Side-chain replacements in a minibinder against a Mesorhizobium META domain

A phenylalanine on an exposed strand marked the binding site on the target, a META domain-containing protein from an unclassified Mesorhizobium. Around it lay small residues, with lysine and arginine side chains nearby. The starting design, a 71-residue minibinder, met this surface with its first two helices and the loop after them. All structures and binding outcomes here were computed, and none was measured.

Target sequence: MLKMVTPSTEPTASVVDQLWLVDYIDGIGAIAAPQATFRVSGAGKAGGSGPCNTYFATAKLDGQTIAIRDIGSTYKACAPEVMAEEKALFDALAKAASYRVDAGKLIIVDKDGREILRFSAAS

Starting binder sequence: DNAKFYRRFFKYFGKILKTPEEDAAFDEFFLEVVLDKDYDDDEDMEKEIEKLLKEFKKFLKKELKRLKAAQ

Predicted starting complex, target first:
Amino acid sequence: MLKMVTPSTEPTASVVDQLWLVDYIDGIGAIAAPQATFRVSGAGKAGGSGPCNTYFATAKLDGQTIAIRDIGSTYKACAPEVMAEEKALFDALAKAASYRVDAGKLIIVDKDGREILRFSAAS
Amino acid sequence: DNAKFYRRFFKYFGKILKTPEEDAAFDEFFLEVVLDKDYDDDEDMEKEIEKLLKEFKKFLKKELKRLKAAQ
Repeated sequence: MLKMVTPSTEPTASVVDQLWLVDYIDGIGAIAAPQATFRVSGAGKAGGSGPCNTYFATAKLDGQTIAIRDIGSTYKACAPEVMAEEKALFDALAKAASYRVDAGKLIIVDKDGREILRFSAAS
Repeated sequence: DNAKFYRRFFKYFGKILKTPEEDAAFDEFFLEVVLDKDYDDDEDMEKEIEKLLKEFKKFLKKELKRLKAAQ
């Protein structure tokens, strides 16, 4: 398990053990409803609602890098547009390379620096 | 191996959840109780899932009661 490292301006307390609501997914765009969720622990685990299925993943955070692997979920069927949102979420999570927090939003970018996910803190 | 445990856990619990209220309770139970725990030993997988089922049934009863009171 990699230890959280904050060698620069990264606000670690605002990222881990916070429930995040998904506001934007690459391939879908802005999300109003239903919103998926995402939580990452300091122990390298992530999960939430996708929003159809409950999901788990492993997550390695090191400085501003993030790698999300081993995504698994329950196997419910929901409406086609909800299933498309969930697939896009899982595809985006698998592409995650780095993250930042900006104005209370969690932003995940791919290896090319493109924003692929954006989150708001849940309550 | 945590990934193997969670896949087995989700397969089991996905079959027993029938209502939106149960789904919501399971999401919360997973995030609050299950996600932060380590499940390192495959030999104990079935025993640990059975333990979590008992815990979930208690949690679910409380959550369903709470949700009805909030209606």

Each variant was made from the incumbent, the best design at that point, and compared with it. All replacements were in the binder.

Variant 1. F10H+L35E+K37D changed Phe10 in helix 1, which lay against target Thr54, Tyr55, Phe56 and the loop from Gly72 to Thr74. In helix 2, Leu35 had touched target Lys45, Ala46 and Phe56, while loop residue Lys37 had a backbone hydrogen bond to that lysine. The combination was predicted to be very unfavorable for binding, and the starting design stayed. No reliable pose emerged. Putting polar groups at hydrophobic contacts was a plausible cause, although the replacements were not separated.

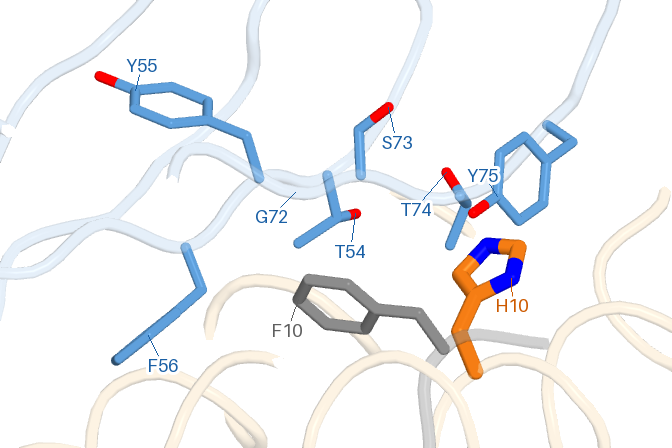
F10H, laid onto the earlier design's pose, with the old side chain gray, the new one orange, and target residues including Thr54, Tyr55 and Phe56 blue. Each close-up shows one of several predicted models, with close polar atoms joined by dashes; the description keeps to bonds found in a majority of the models.

Variant 2. L31Y+D38V replaced Leu31 in helix 2, which rested on target Arg39 and shared a backbone hydrogen bond with it, and loop residue Asp38, which formed a salt bridge with target Lys45. The computed verdict was an impaired binder, and it was dropped. Its placement was uncertain. The tyrosine may have been too bulky, or the loss of the charge pair may have mattered.

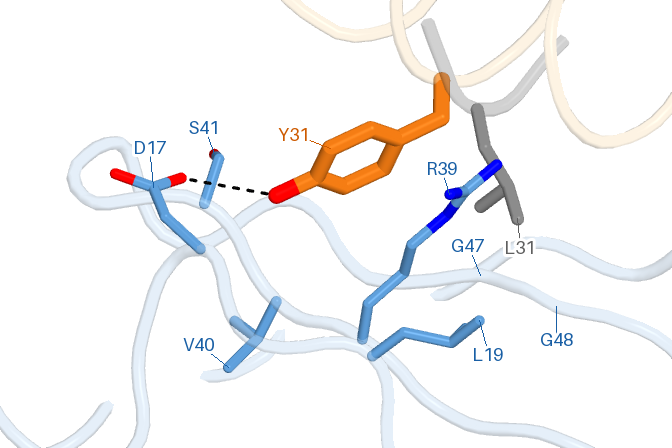
L31Y near target Arg39, Ser41, Gly47 and Gly48.

Variant 3. D27N+K37W altered Asp27 in helix 2, hydrogen-bonded to target Thr54, and Lys37, with its backbone bond to target Lys45. The pair raised predicted affinity and became the incumbent. Asn27 kept the Thr54 bond, added one to the backbone of target Gly48 and touched target Ser49, while Trp37 simply retained the backbone bond. An amide can donate hydrogen bonds where a carboxylate cannot, which made Asn27 the likelier contributor, though it was not tested alone.

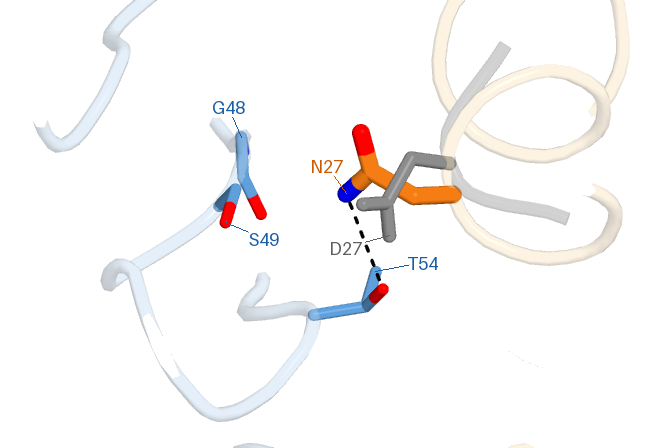
D27N with target Gly48, Ser49 and Thr54.

Variant 4. Y6N+D23E replaced Tyr6 in helix 1, which lay against target Lys45 and Phe56, and Asp23 in helix 2, which touched target Lys76 and formed a salt bridge with it. Modelled binding fell far short of the incumbent's, and the pair was discarded. No dependable pose was found. Because D23E preserved the charge, suspicion fell mainly on the shortened side chain at position 6.

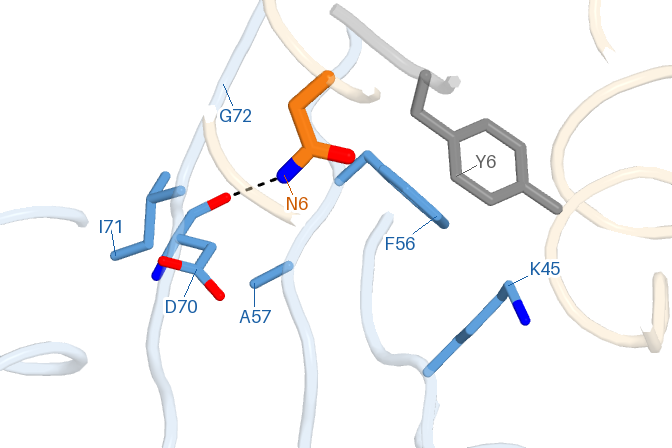
Y6N near target Lys45, Phe56 and Asp70.

Variant 5. Y6A+D23N removed the same ring from target Lys45 and Phe56 and neutralized the partner of target Lys76. This variant was predicted to engage the target much less strongly than the incumbent did, and was not kept. It could not be placed with confidence. Lost packing, a lost salt bridge or both could have been responsible.

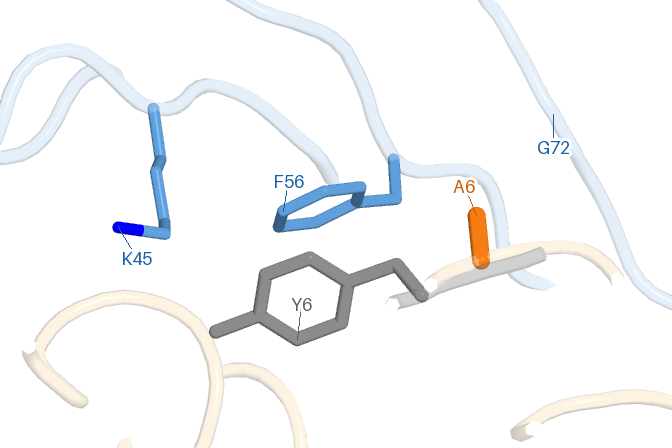
Y6A with target Lys45, Phe56 and Gly72.

Variant 6. Y6N alone exchanged the tyrosine on target Lys45 and Phe56 for a short amide. In the model it was strongly unfavorable for binding, so the incumbent stood. Again the pose was unresolved. This replacement was enough to cause a large loss without D23E, perhaps because asparagine was too short to span the lysine and the ring.

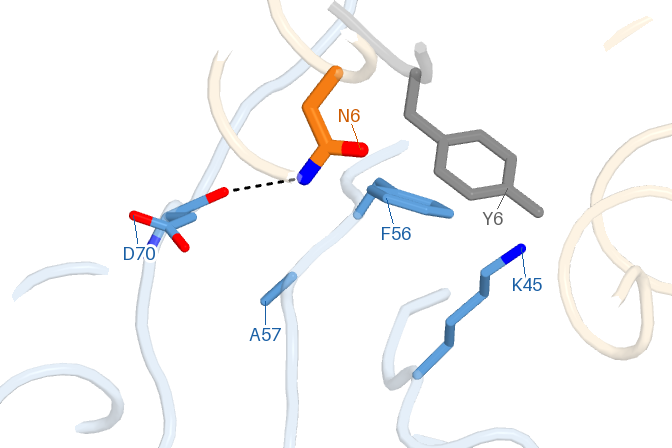
Y6N with target Lys45, Phe56, Ala57 and Asp70.

Variant 7. D23E+N27Q+W37E lengthened Asp23, paired with target Lys76, and Asn27, which met target Gly48, Ser49 and Thr54. It also replaced Trp37, backbone-bonded to target Lys45. The predicted verdict was an impaired binder, which was set aside. Glu23 and Glu37 preserved the earlier contacts, but Gln27 lost the hydrogen bonds and only grazed the surface. Binder Asp38 gained a salt bridge to target Lys45, and binder Leu35 came off target Arg39. The extra methylene at position 27 probably misplaced the amide, although the other replacements may have contributed.

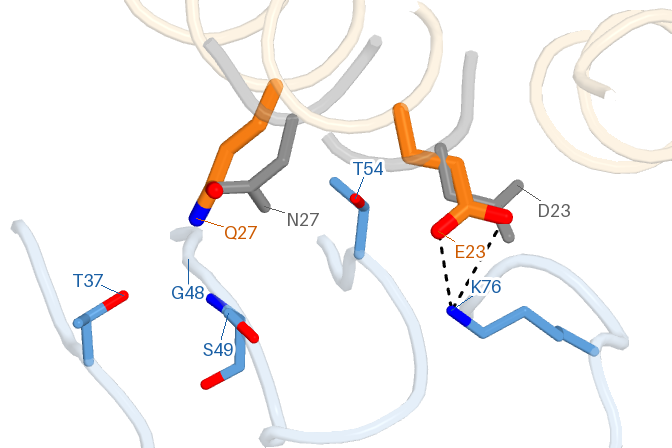
N27Q and D23E with target Gly48, Ser49, Thr54 and Lys76.

Variant 8. Y6H+L35V shrank both Tyr6, on target Lys45 and Phe56, and Leu35, which by then lay against target Arg39, Lys45 and Ala46. Together they sharply lowered predicted affinity and were rejected. With no trustworthy pose, reduced reach at either position was only a possible explanation.

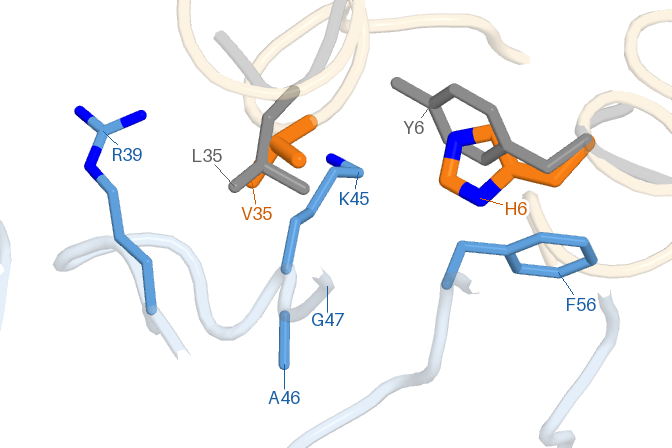
L35V and Y6H with target Arg39, Lys45, Ala46 and Phe56.

Variant 9. Y6E put an acid in place of the tyrosine that touched target Lys45 and Phe56. Its modelled binding far outperformed the incumbent's, and it was carried forward. Glu6 still lay against both residues and added a salt bridge to the lysine. Nearby, binder Ala3 moved from target Asp70 to Phe56, binder Asn2 gained a backbone hydrogen bond to Asp70, and binder Asp1 came close to that like charge. Binder Phe10 lost contact with target Gly72, and binder Trp37 lost its backbone bond. Glutamate apparently supplied the reach that asparagine lacked, along with a complementary charge.

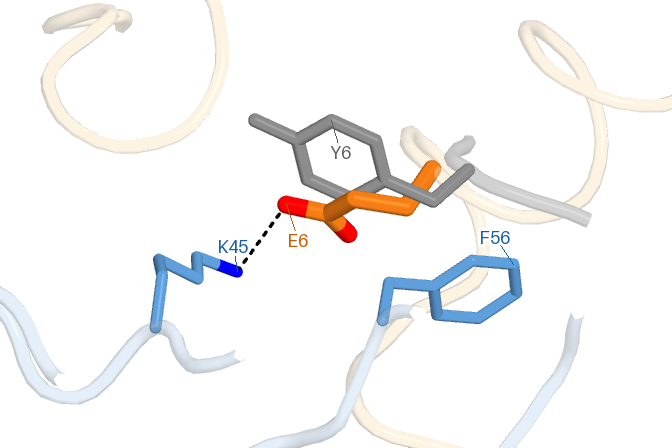
Y6E with target Lys45 and Phe56.

Variant 10. F26H changed Phe26 in helix 2, which covered target Thr54 and Thr74. The variant was expected to engage the target far less strongly than the incumbent did, and Phe26 was retained. His26 still reached Thr54 but not Thr74, and binder Phe30 lost contact with target Gly47. The smaller, more polar ring probably covered the threonines less well.

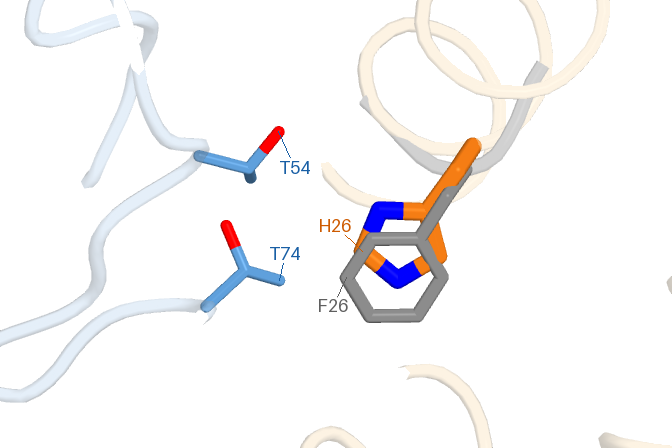
F26H with target Thr54 and Thr74.

Variant 11. F10Y+D36F added a hydroxyl to Phe10, seated among target Thr54, Tyr55, Phe56, Ser73 and Thr74. It also replaced loop residue Asp36, which paired with target Arg39 while lying near the like charge of target Asp17. The pair was computed to be highly unfavorable for binding and was dropped. No settled pose resulted. The hydroxyl may have fitted poorly, or losing the salt bridge may have outweighed any relief from repulsion.

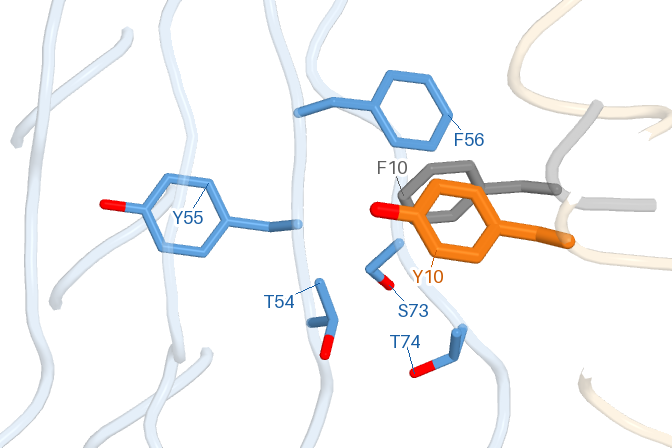
F10Y with target Thr54, Tyr55, Phe56, Ser73 and Thr74.

Variant 12. D1L+R7Y+F30K replaced the terminal Asp1, near target Asp70, and Arg7 in helix 1, which leaned on target Phe56 and hydrogen-bonded to the Asp70 backbone. Phe30 in helix 2 had covered target Gly47, Thr54 and Phe56. The modelled verdict was a severely impaired binder, leaving the incumbent in place. Its contacts could not be assigned. Burying a lysine charge and removing the arginine's hydrogen bond were both plausible costs.

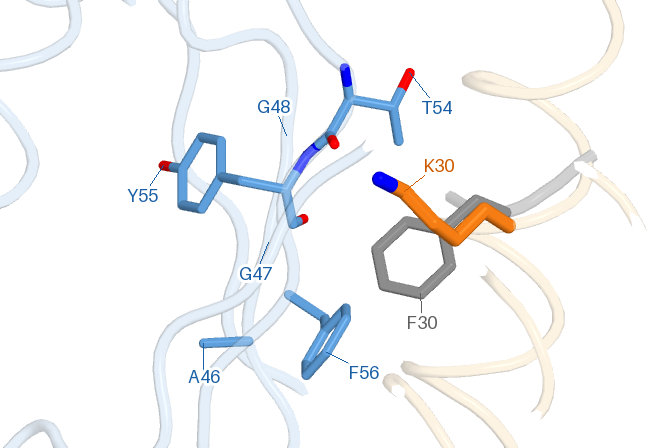
F30K, laid onto the earlier design's pose, near target Gly47, Thr54 and Phe56.

Variant 13. R7M+F10Y+L31W altered Arg7, on target Phe56 and Asp70; Phe10, between the target's Phe56 strand and Thr74 loop; and Leu31, on target Arg39. These replacements greatly lowered predicted affinity, and none was kept. The pose was again uncertain. Both F10Y and an aromatic residue at position 31 had appeared in earlier losses, which suggested crowding without establishing it.

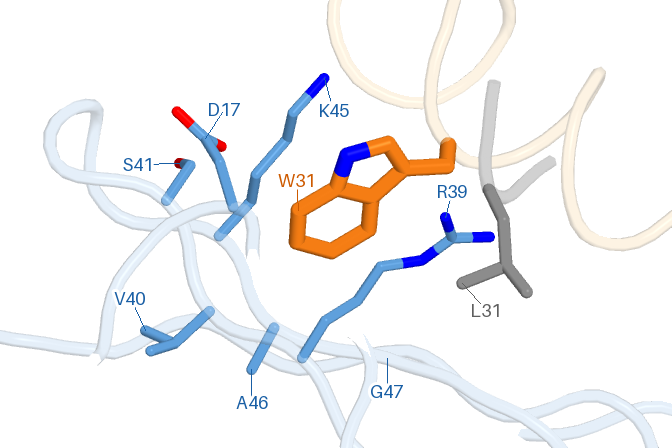
L31W near target Arg39, Ser41, Lys45 and Gly47.

Variant 14. F9M+Y12V+W37E replaced Phe9 and Tyr12 in helix 1 and Trp37 in the loop, none of which then touched the target consistently. Predicted binding outperformed the incumbent's, and this variant took its place. Met9 and Val12 made no lasting contact either, while binder Glu37 and Val34 gained backbone hydrogen bonds to target Lys45. Binder Asn2 moved from target Asp70 to Lys45, binder Ala3 returned from target Phe56 to Asp70, and binder Asp1 left that acid's vicinity. A better-seated loop or reduced repulsion might have helped, but no single replacement could be credited.

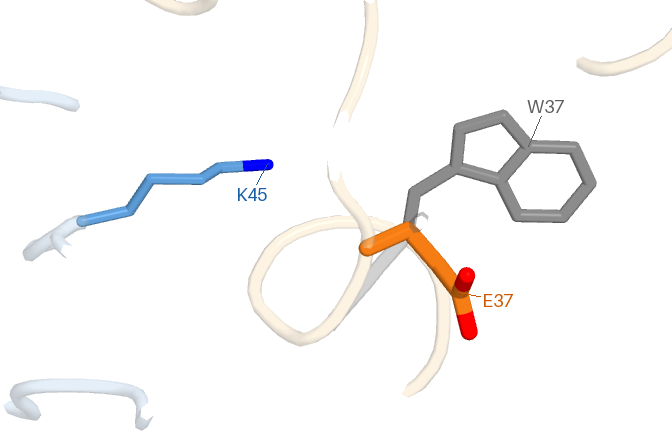
W37E with target Lys45.

Variant 15. D23E+N27D+E48V changed Asp23, paired with target Lys76; Asn27, hydrogen-bonded to target Gly48 and Thr54; and Glu48 in helix 3, which had no consistent target contact. In the model it engaged the target much less strongly than the incumbent did, and it was discarded. Glu23 kept the salt bridge and Val48 gained no contact. Asp27 held Thr54 but lost the Gly48 backbone bond. That fitted a need for asparagine, although D23E had also accompanied N27Q and could not be cleared.

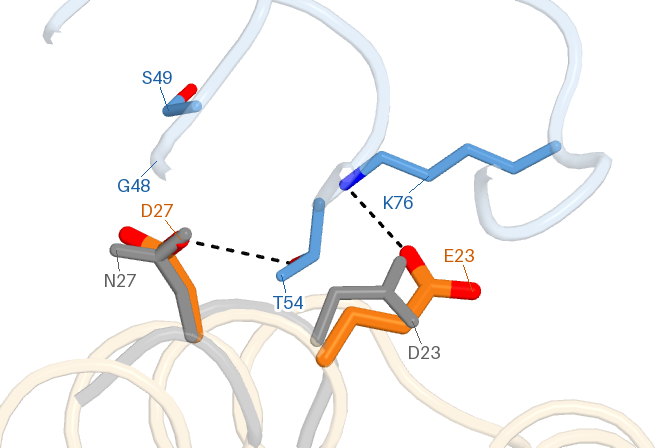
N27D and D23E with target Gly48, Ser49, Thr54 and Lys76.

Variant 16. N2E+E6S+Y39W changed binder residues around target Lys45: Asn2 in helix 1 rested on it, Glu6 formed a salt bridge with it while touching target Phe56, and loop residue Tyr39 only brushed it. The set was predicted to be very unfavorable for binding and was rejected. Glu2 now paired with the lysine, Ser6 touched only Phe56, and Trp39 remained marginal. Binder Arg7 lost its bond to the target Asp70 backbone. A salt bridge from position 2 apparently could not substitute for Glu6 in this combination.

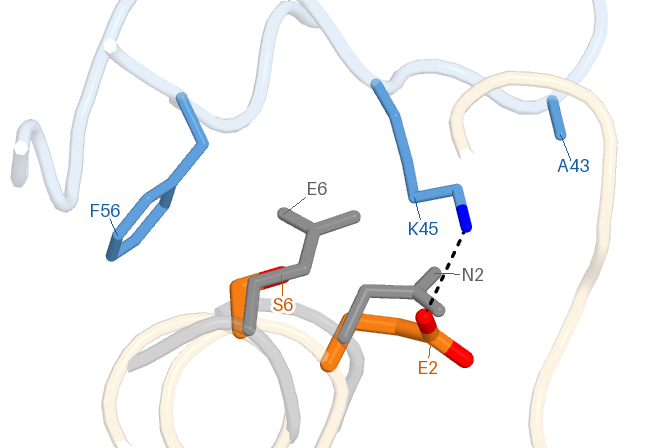
E6S and N2E with target Ala43, Lys45 and Phe56.

Variant 17. E6Y restored tyrosine in place of the glutamate that paired with target Lys45 and touched Phe56. The computed verdict was a greatly impaired binder, so Glu6 stayed. Tyr6 lay against both residues without the salt bridge, and binder Arg7, Val34 and Leu35 lost hydrogen bonds to target Asp70, Lys45 and Ser41, respectively. Binder Asp38 paired with Lys45 and binder Phe10 regained target Gly72, but these gains did not compensate. The reversal supported the inference that a charge pair made from position 6 helped seat the binder.

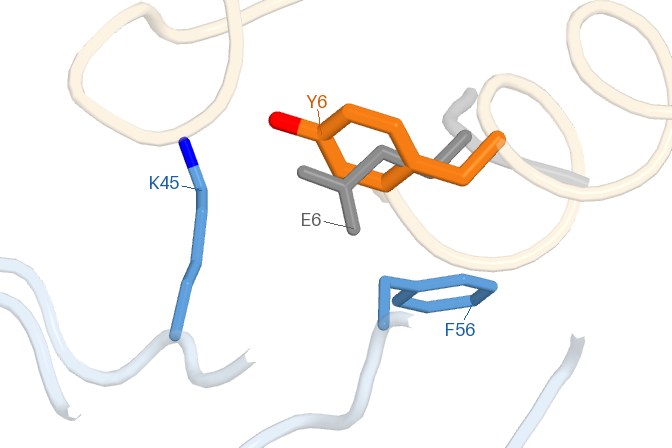
E6Y with target Lys45 and Phe56.

The best design overall was variant 14, which carried Y6E+F9M+Y12V+D27N+K37E relative to the start. It was predicted to bind far better than the starting design, and its interface was modelled with confidence.

Final binder sequence: DNAKFERRMFKVFGKILKTPEEDAAFNEFFLEVVLDEDYDDDEDMEKEIEKLLKEFKKFLKKELKRLKAAQ

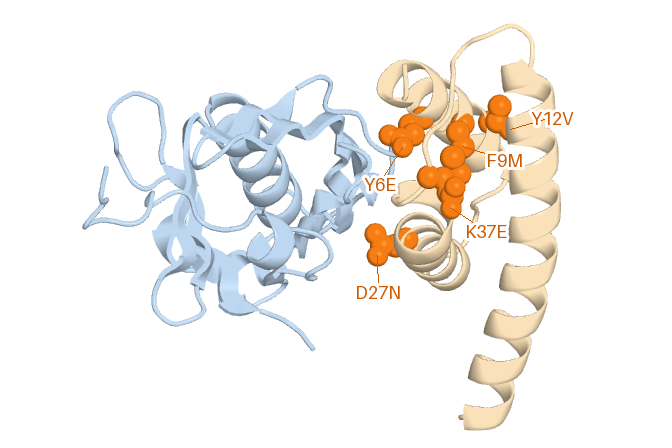
The final complex, with the target pale blue, the binder pale orange and the side chains that differ from the start shown as orange spheres.

The predictions favored a hydrophobic center, with binder Phe10, Phe26 and Phe30 covering the patch formed by target Thr54, Phe56 and Thr74. The clearest preference beside it was glutamate at binder position 6, long enough to touch target Phe56 while pairing with Lys45. Asparagine was favored at position 27, bonding to target Gly48 and Thr54, though that evidence came only from combined replacements. The best design also kept Leu31 and Leu35 against the target strands, Arg7 on target Phe56 and the Asp70 backbone, and Asp23 and Asp36 opposite target Lys76 and Arg39. Position 37 bonded through backbone and did so with several different side chains.

Single replacements argued against histidine at position 26 and against asparagine or tyrosine at position 6. With less certainty, the predictions also disfavored histidine or tyrosine at 10, aspartate or glutamine at 27, lysine at 30, large aromatic rings at 31, and shorter or charged side chains at 35.